# Fitting a nanobody to high-potential iron-sulfur protein

How does a binder grip a surface made mostly of loops, where nonpolar side chains lie among glutamines and lysines? It must cover the greasy groups while leaving the polar ones with water or a suitable partner. This site on high-potential iron-sulfur protein, an electron carrier from Pseudomonadota, poses that problem for a 124-residue nanobody.

Target sequence: MNRRHIILQTAGAVALALGGHHAASAAGVKLEESDPTAVSLGYREDTRKVDDKKYPKHAASQNCGGCQLFQGTPQAATAGCPLFAGKQVANGGWCSAWVKKA

Starting nanobody: QVQLQESGGGLVQAGGSLRLSCAASGRTSSILMMGWFRQAPGKEREFVAAIFWSGGTTYDADSVKGRFAISRDNAKNTVYLQMNSLKPEDTAVYYCAALAPPSDTDPFVFELYWGQGTQVTVSS

Every structure and outcome here comes from computation, and none from a binding experiment. Residues are numbered sequentially along each chain, without an antibody numbering scheme.

Mutations always belong to the binder, whose variable loops are CDR1, CDR2 and CDR3. Each variant is built from and compared with the working design, the best so far, which is initially the starting nanobody.

## Variant 1: V109G and L112M

Problem: What follows from making V109G and L112M in CDR3?

Solution: The variant ranks lower and is dropped. Binder V109 originally rests against target K57, and L112 against target Q68. Glycine removes one side chain and methionine makes the other more flexible, but no reliable pose emerges to show which matters.

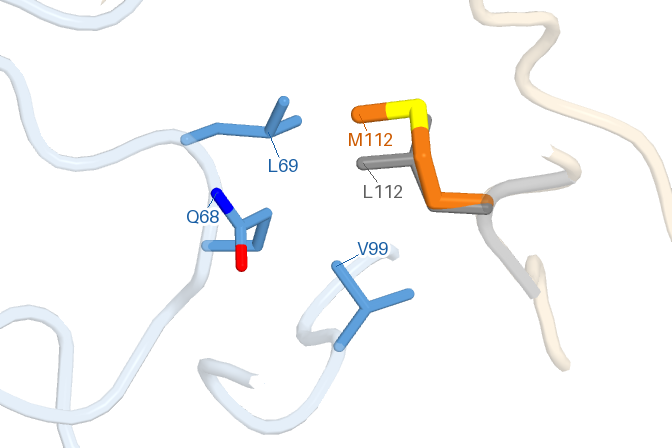
L112M overlaid on the earlier pose, with the old side chain gray, the new one orange, and target Q68, L69 and V99 blue. Dashes in these pictures mark polar contacts in a single prediction; the text follows the consensus of the predictions, so the two can differ.

## Variant 2: F52L and L112M

Problem: How does L112M fare alongside F52L in CDR2?

Solution: This pair is expected to hurt, so the working design stays. Binder F52 lies against target L83. Leucine keeps the nonpolar character with less surface, though its fit is unknown because the variant cannot be placed with confidence.

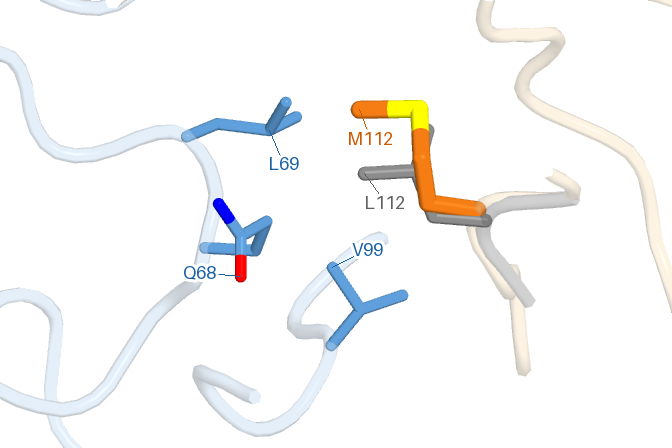
L112M on the earlier pose, near target Q68, L69 and V99.

## Variant 3: S30N and F108W

Problem: What do S30N in CDR1 and F108W in CDR3 do?

Solution: They lower the ranking and are discarded. Binder S30 has no lasting contact, and F108 only grazes target S96. A larger ring may be hard to accommodate there, but the new pose is uncertain and S30N could contribute.

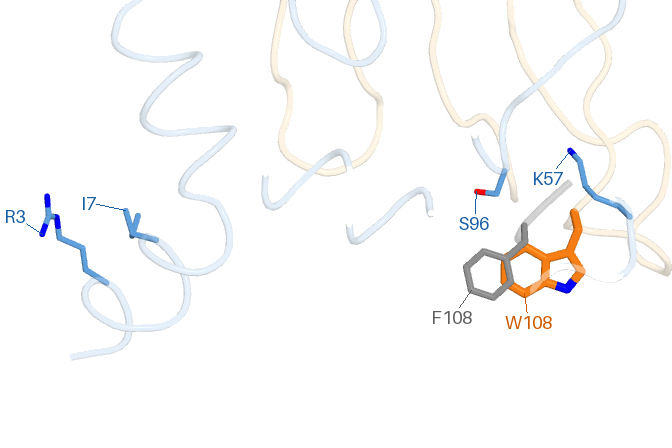
F108W with target R3, I7, K57 and S96.

## Variant 4: R27Y and M33I

Problem: How does CDR1 respond to R27Y with M33I?

Solution: The result ranks below the working design. Binder R27 makes no steady contact, whereas M33 touches target L69 and L83. Branched isoleucine might span those leucines less easily than methionine, although no dependable pose confirms this.

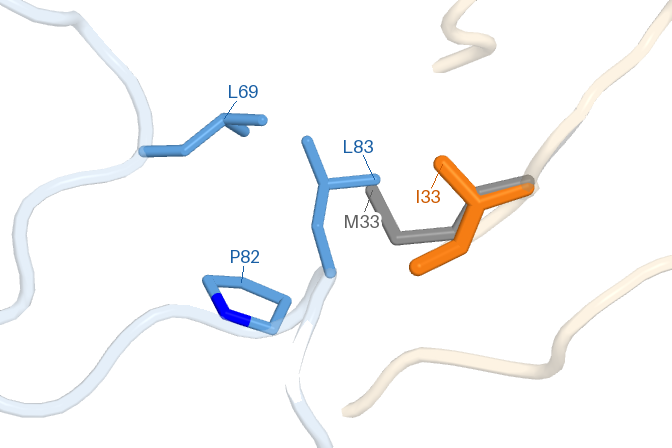
M33I on the earlier pose, beside target L69, P82 and L83.

## Variant 5: W53S and L112M

Problem: What happens when W53S in CDR2 accompanies L112M?

Solution: The variant ranks far lower and is set aside. Binder L112 originally meets target Q68, but W53 has no stable partner on the target, and the new placement is unresolved. Contacts do not explain so large a drop; perhaps tryptophan supports the binder's own loops.

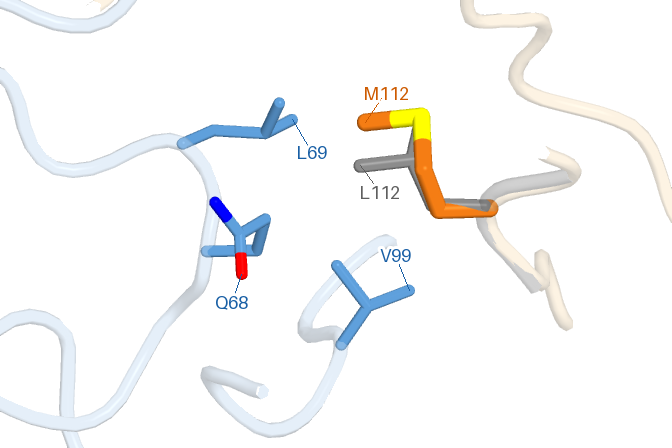
L112M superimposed on the earlier pose, with target Q68, L69 and V99.

## Variant 6: F52L, V109G and L112M

Problem: How do F52L, V109G and L112M perform together?

Solution: The trio is expected to hurt and is not kept. It alters the side chains that meet target L83, K57 and Q68, respectively. With no trustworthy pose, their separate effects remain unknown.

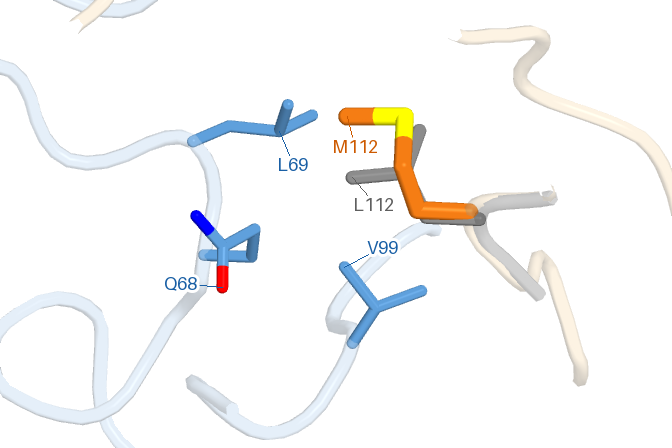
Target Q68, L69 and V99 around L112M, set on the earlier pose.

## Variant 7: L99P and P107K

Problem: What comes of adding one CDR3 proline and removing another, through L99P and P107K?

Solution: The ranking falls, and the working design stands. Binder L99 sits against target L83, while P107 lacks a consistent contact. Proline restricts the backbone, so either mutation could reshape the loop, but the resulting arrangement is uncertain.

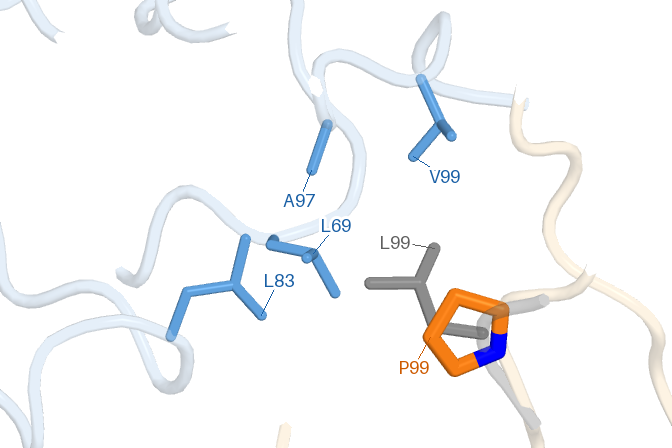
L99P on the earlier pose, among target L69, L83, A97 and V99.

## Variant 8: F110Y and E111Y

Problem: What is the effect of adjacent CDR3 tyrosines, F110Y and E111Y?

Solution: They are expected to hurt and are left behind. Binder F110 covers target A97, and E111 brushes target V99. A hydroxyl may suit that nonpolar contact poorly, or losing the charge may matter; the modelled complex is too uncertain to tell.

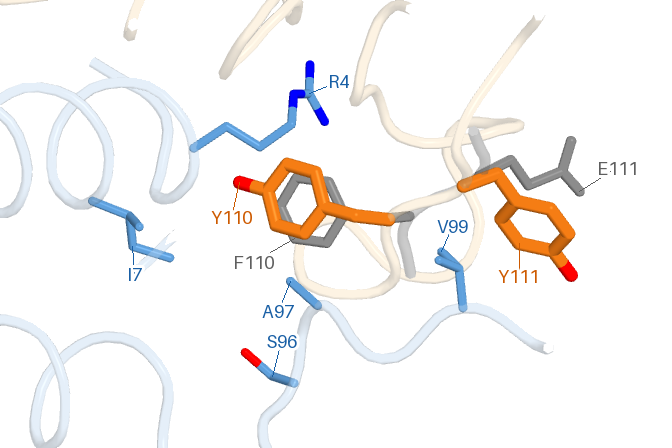
F110Y and E111Y on the earlier pose, near target S96, A97 and V99.

## Variant 9: L99V and F110L

Problem: How do the smaller nonpolar side chains of L99V and F110L compare?

Solution: This variant ranks lower and is not adopted. The original CDR3 residues reach target L83 and A97, respectively. Smaller replacements may fall short of those partners, though no firm pose supports the inference.

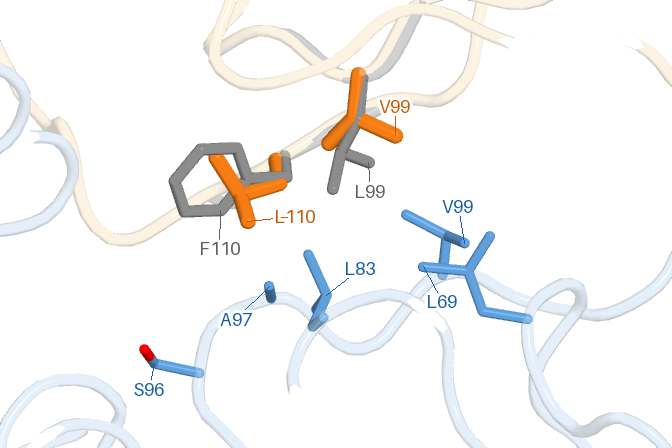
L99V and F110L on the earlier pose, with target L69, L83, A97 and V99.

## Variant 10: Y59F and D104S

Problem: Where do Y59F in CDR2 and D104S in CDR3 leave the design?

Solution: It ranks lower, so neither is retained. Binder Y59 lies against target P82 and A85, while D104 has no regular contact. One mutation removes a hydroxyl and the other a charge, and without a settled pose either could be responsible.

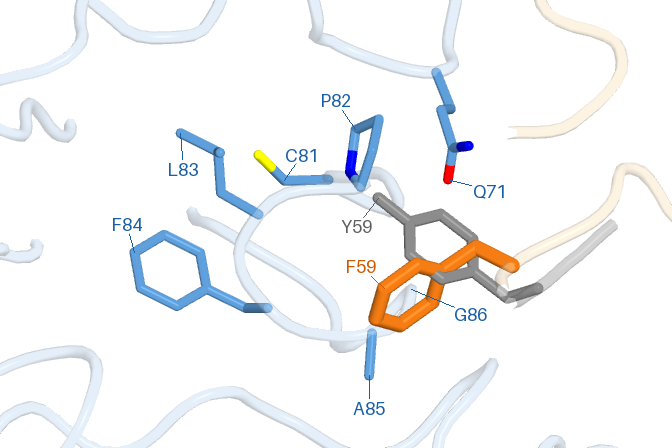
Y59F on the earlier pose, beside target P82, A85 and G86.

## Variant 11: G56I, F108G and V109G

Problem: What results from G56I in CDR2 with F108G and V109G in CDR3?

Solution: The variant ranks higher and becomes the working design. Before, binder F108 grazes target S96 and V109 rests on target K57. Now both glycines lightly touch those two residues, and G108 also skims target Y55. Binder position 56 has no steady contact either way.

The nanobody shifts, bringing framework F37 against target Q68. In this pose, binder F110 meets target L41, S96 and A97, with a backbone hydrogen bond to K57 and a backbone-to-backbone one with S96. Small, flexible glycines plausibly let the loop settle closer, but no single mutation can be credited.

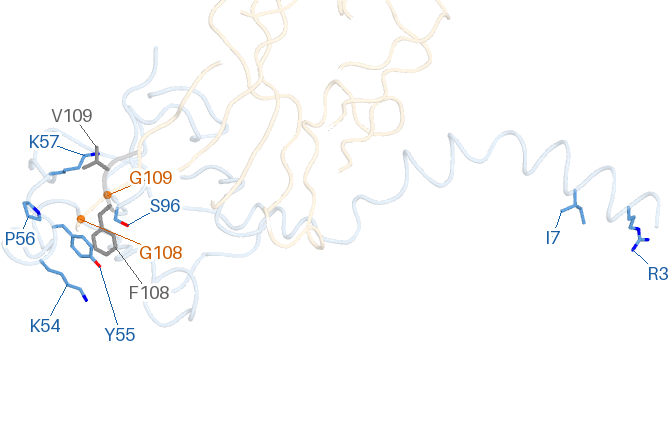
F108G and V109G with target Y55, P56, K57 and S96.

## Variant 12: F52T and G109A

Problem: How does this working design take F52T and G109A?

Solution: The pair is expected to hurt greatly and is dropped. Threonine puts a small polar group where binder F52 covers target L83. Alanine adds a methyl where G109 skims target K57 and S96. Lost packing or crowding could explain the result, but no reliable pose distinguishes them.

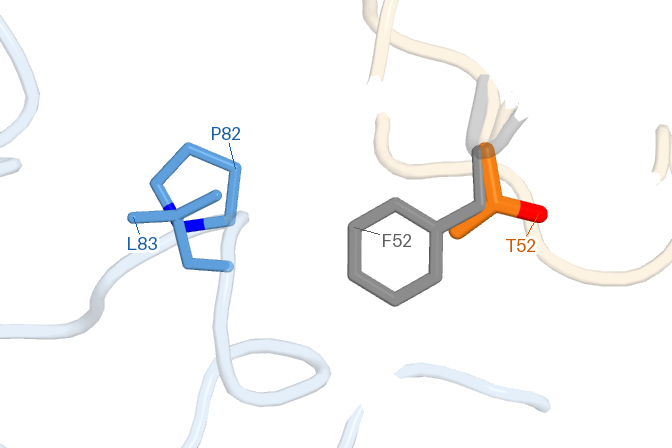
F52T on the earlier pose, next to target P82 and L83.

## Variant 13: Y59I and G108A

Problem: What do Y59I and G108A bring?

Solution: They bring a far lower ranking and are discarded. Binder Y59 loses the ring that rests on target A85, and G108 gains a side chain near target Y55, K57 and S96. The loop may need glycine's freedom, although the new geometry is unresolved.

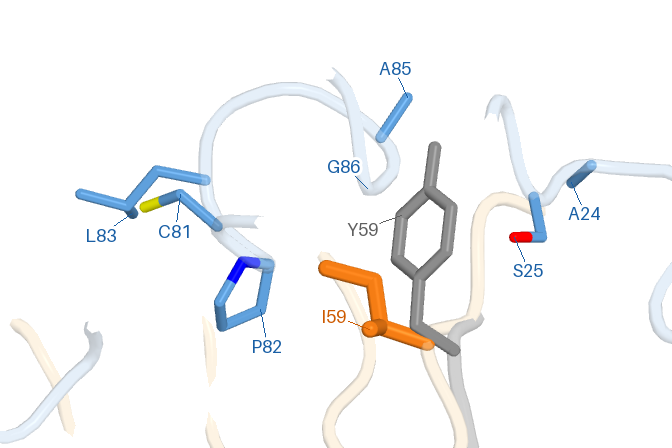
Y59I on the earlier pose, near target P82, A85 and G86.

## Variant 14: Y59W, G108N and F110V

Problem: How does the combination of Y59W, G108N and F110V rank?

Solution: It falls far below the working design. The binder gains bulk beside target A85, gives up a glycine and loses the ring that meets target L41, S96 and A97. Valine probably cannot fill that space, but an uncertain pose leaves all three mutations suspect.

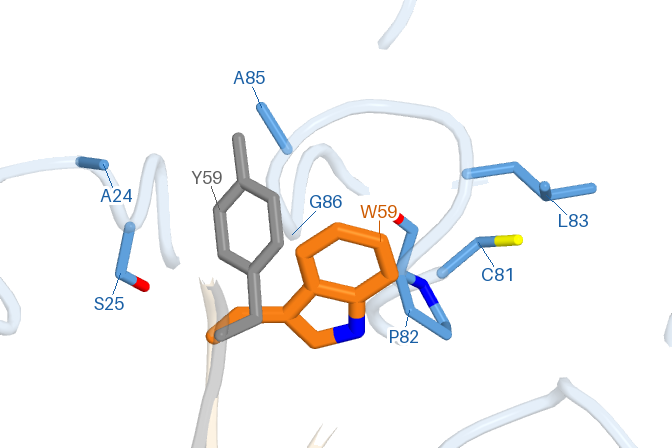
Y59W overlaid on the earlier pose, with target P82, A85 and G86.

## Variant 15: T58N, G108F and F110I

Problem: What happens with T58N in CDR2, the reversal G108F, and F110I?

Solution: These are expected to hurt substantially, and none is kept. Binder T58 has no persistent contact. G108F restores bulk near target Y55, K57 and S96, while F110I removes the ring over target A97. Either might upset the shifted loop, though the variant has no dependable placement.

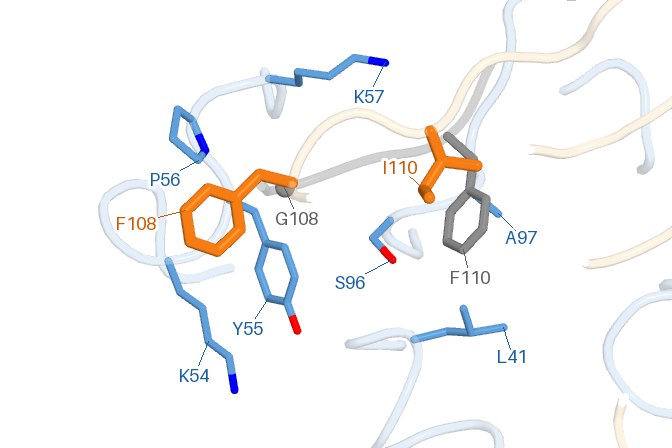
G108F and F110I on the earlier pose, among target L41, Y55, K57, S96 and A97.

## Variant 16: F52L and L112M

Problem: How do F52L and L112M fare in the present working design?

Solution: They are expected to help, and both are carried forward. Binder L52 keeps the contact that phenylalanine makes with target L83. Binder L112 meets target Q68 and V99, whereas M112 meets Q68 and L69, and binder L99 now reaches target V99.

The same pair ranks lower in variant 2, and also with V109G in variant 6. Its value therefore depends on the surrounding sequence, perhaps because flexible methionine fits the shifted pose better.

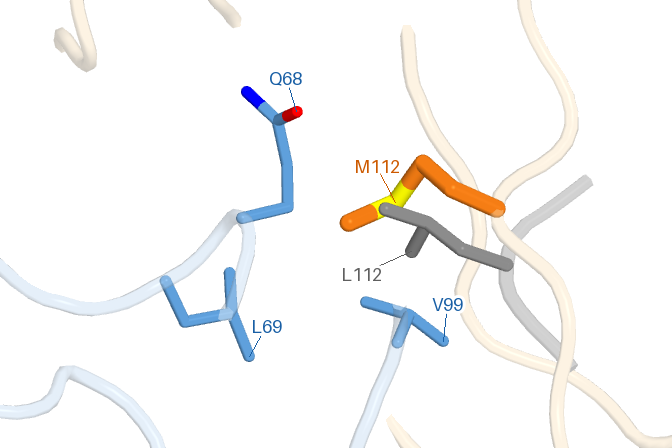
L112M with target Q68, L69 and V99.

## Variant 17: P101F and P102D

Problem: What follows from replacing two CDR3 prolines through P101F and P102D?

Solution: The ranking rises, and this becomes the working design. Neither position holds a steady target contact before or after. Further along the loop, however, binder P107 gains packing against target K57, and binder E111 forms a salt bridge with that lysine. Removing the prolines may let the loop rearrange to offer it both nonpolar cover and an opposite charge.

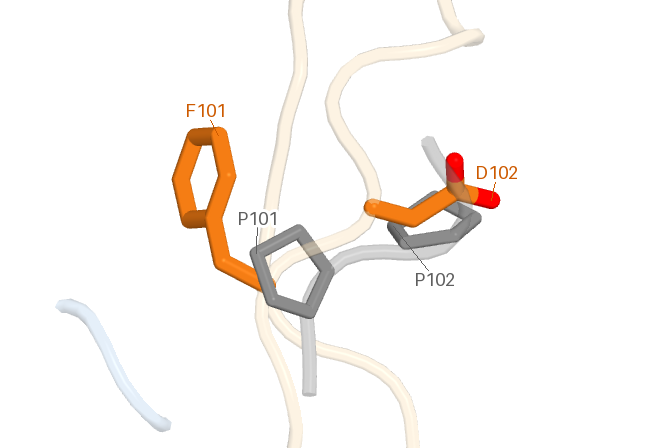
P101F and P102D, with no target residue near enough to draw.

## What this target wants

The best design overall is variant 17, which ranks far above the start. It carries F52L, G56I, P101F, P102D, F108G, V109G and L112M, and its interface is predicted with confidence.

Final nanobody: QVQLQESGGGLVQAGGSLRLSCAASGRTSSILMMGWFRQAPGKEREFVAAILWSGITTYDADSVKGRFAISRDNAKNTVYLQMNSLKPEDTAVYYCAALAFDSDTDPGGFEMYWGQGTQVTVSS

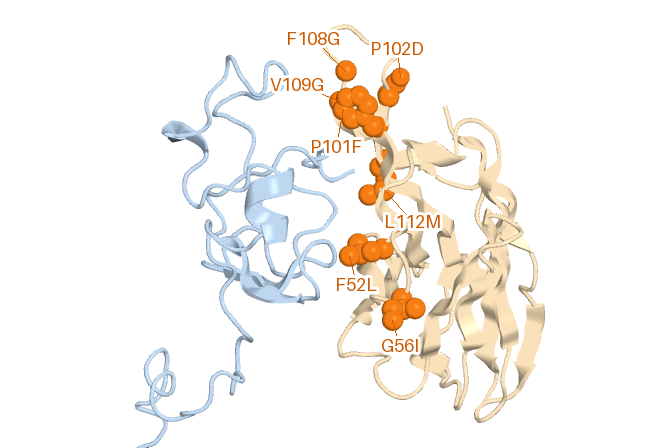
The final complex, with the target pale blue, the binder pale orange and side chains that differ from the start as orange spheres.

The predictions favor nonpolar cover for the target's leucines and valine. Binder L32, M33, L52 and L99 surround target L83, while M33 and M112 meet target L69, and L99 and M112 meet target V99.

Aromatic side chains are favored around this core. Binder F37 and W114 join M112 on target Q68, F47 rests on target Q71 and P82, Y59 covers target P82, A85 and G86, and F110 covers target A97. Acidic residues suit the lysines: binder E44 pairs with target K101 and E111 with target K57, while binder P107 lies against target P56 and K57.

The predictions also favor a pliable CDR3, with glycines at 108 and 109 and the prolines at 101 and 102 replaced. They disfavor variants that refill those glycine positions or replace binder M33, W53, Y59, L99 or F110, although each such mutation is tested only alongside others. A mutation disfavored in one pose can be worth trying again once the pose changes.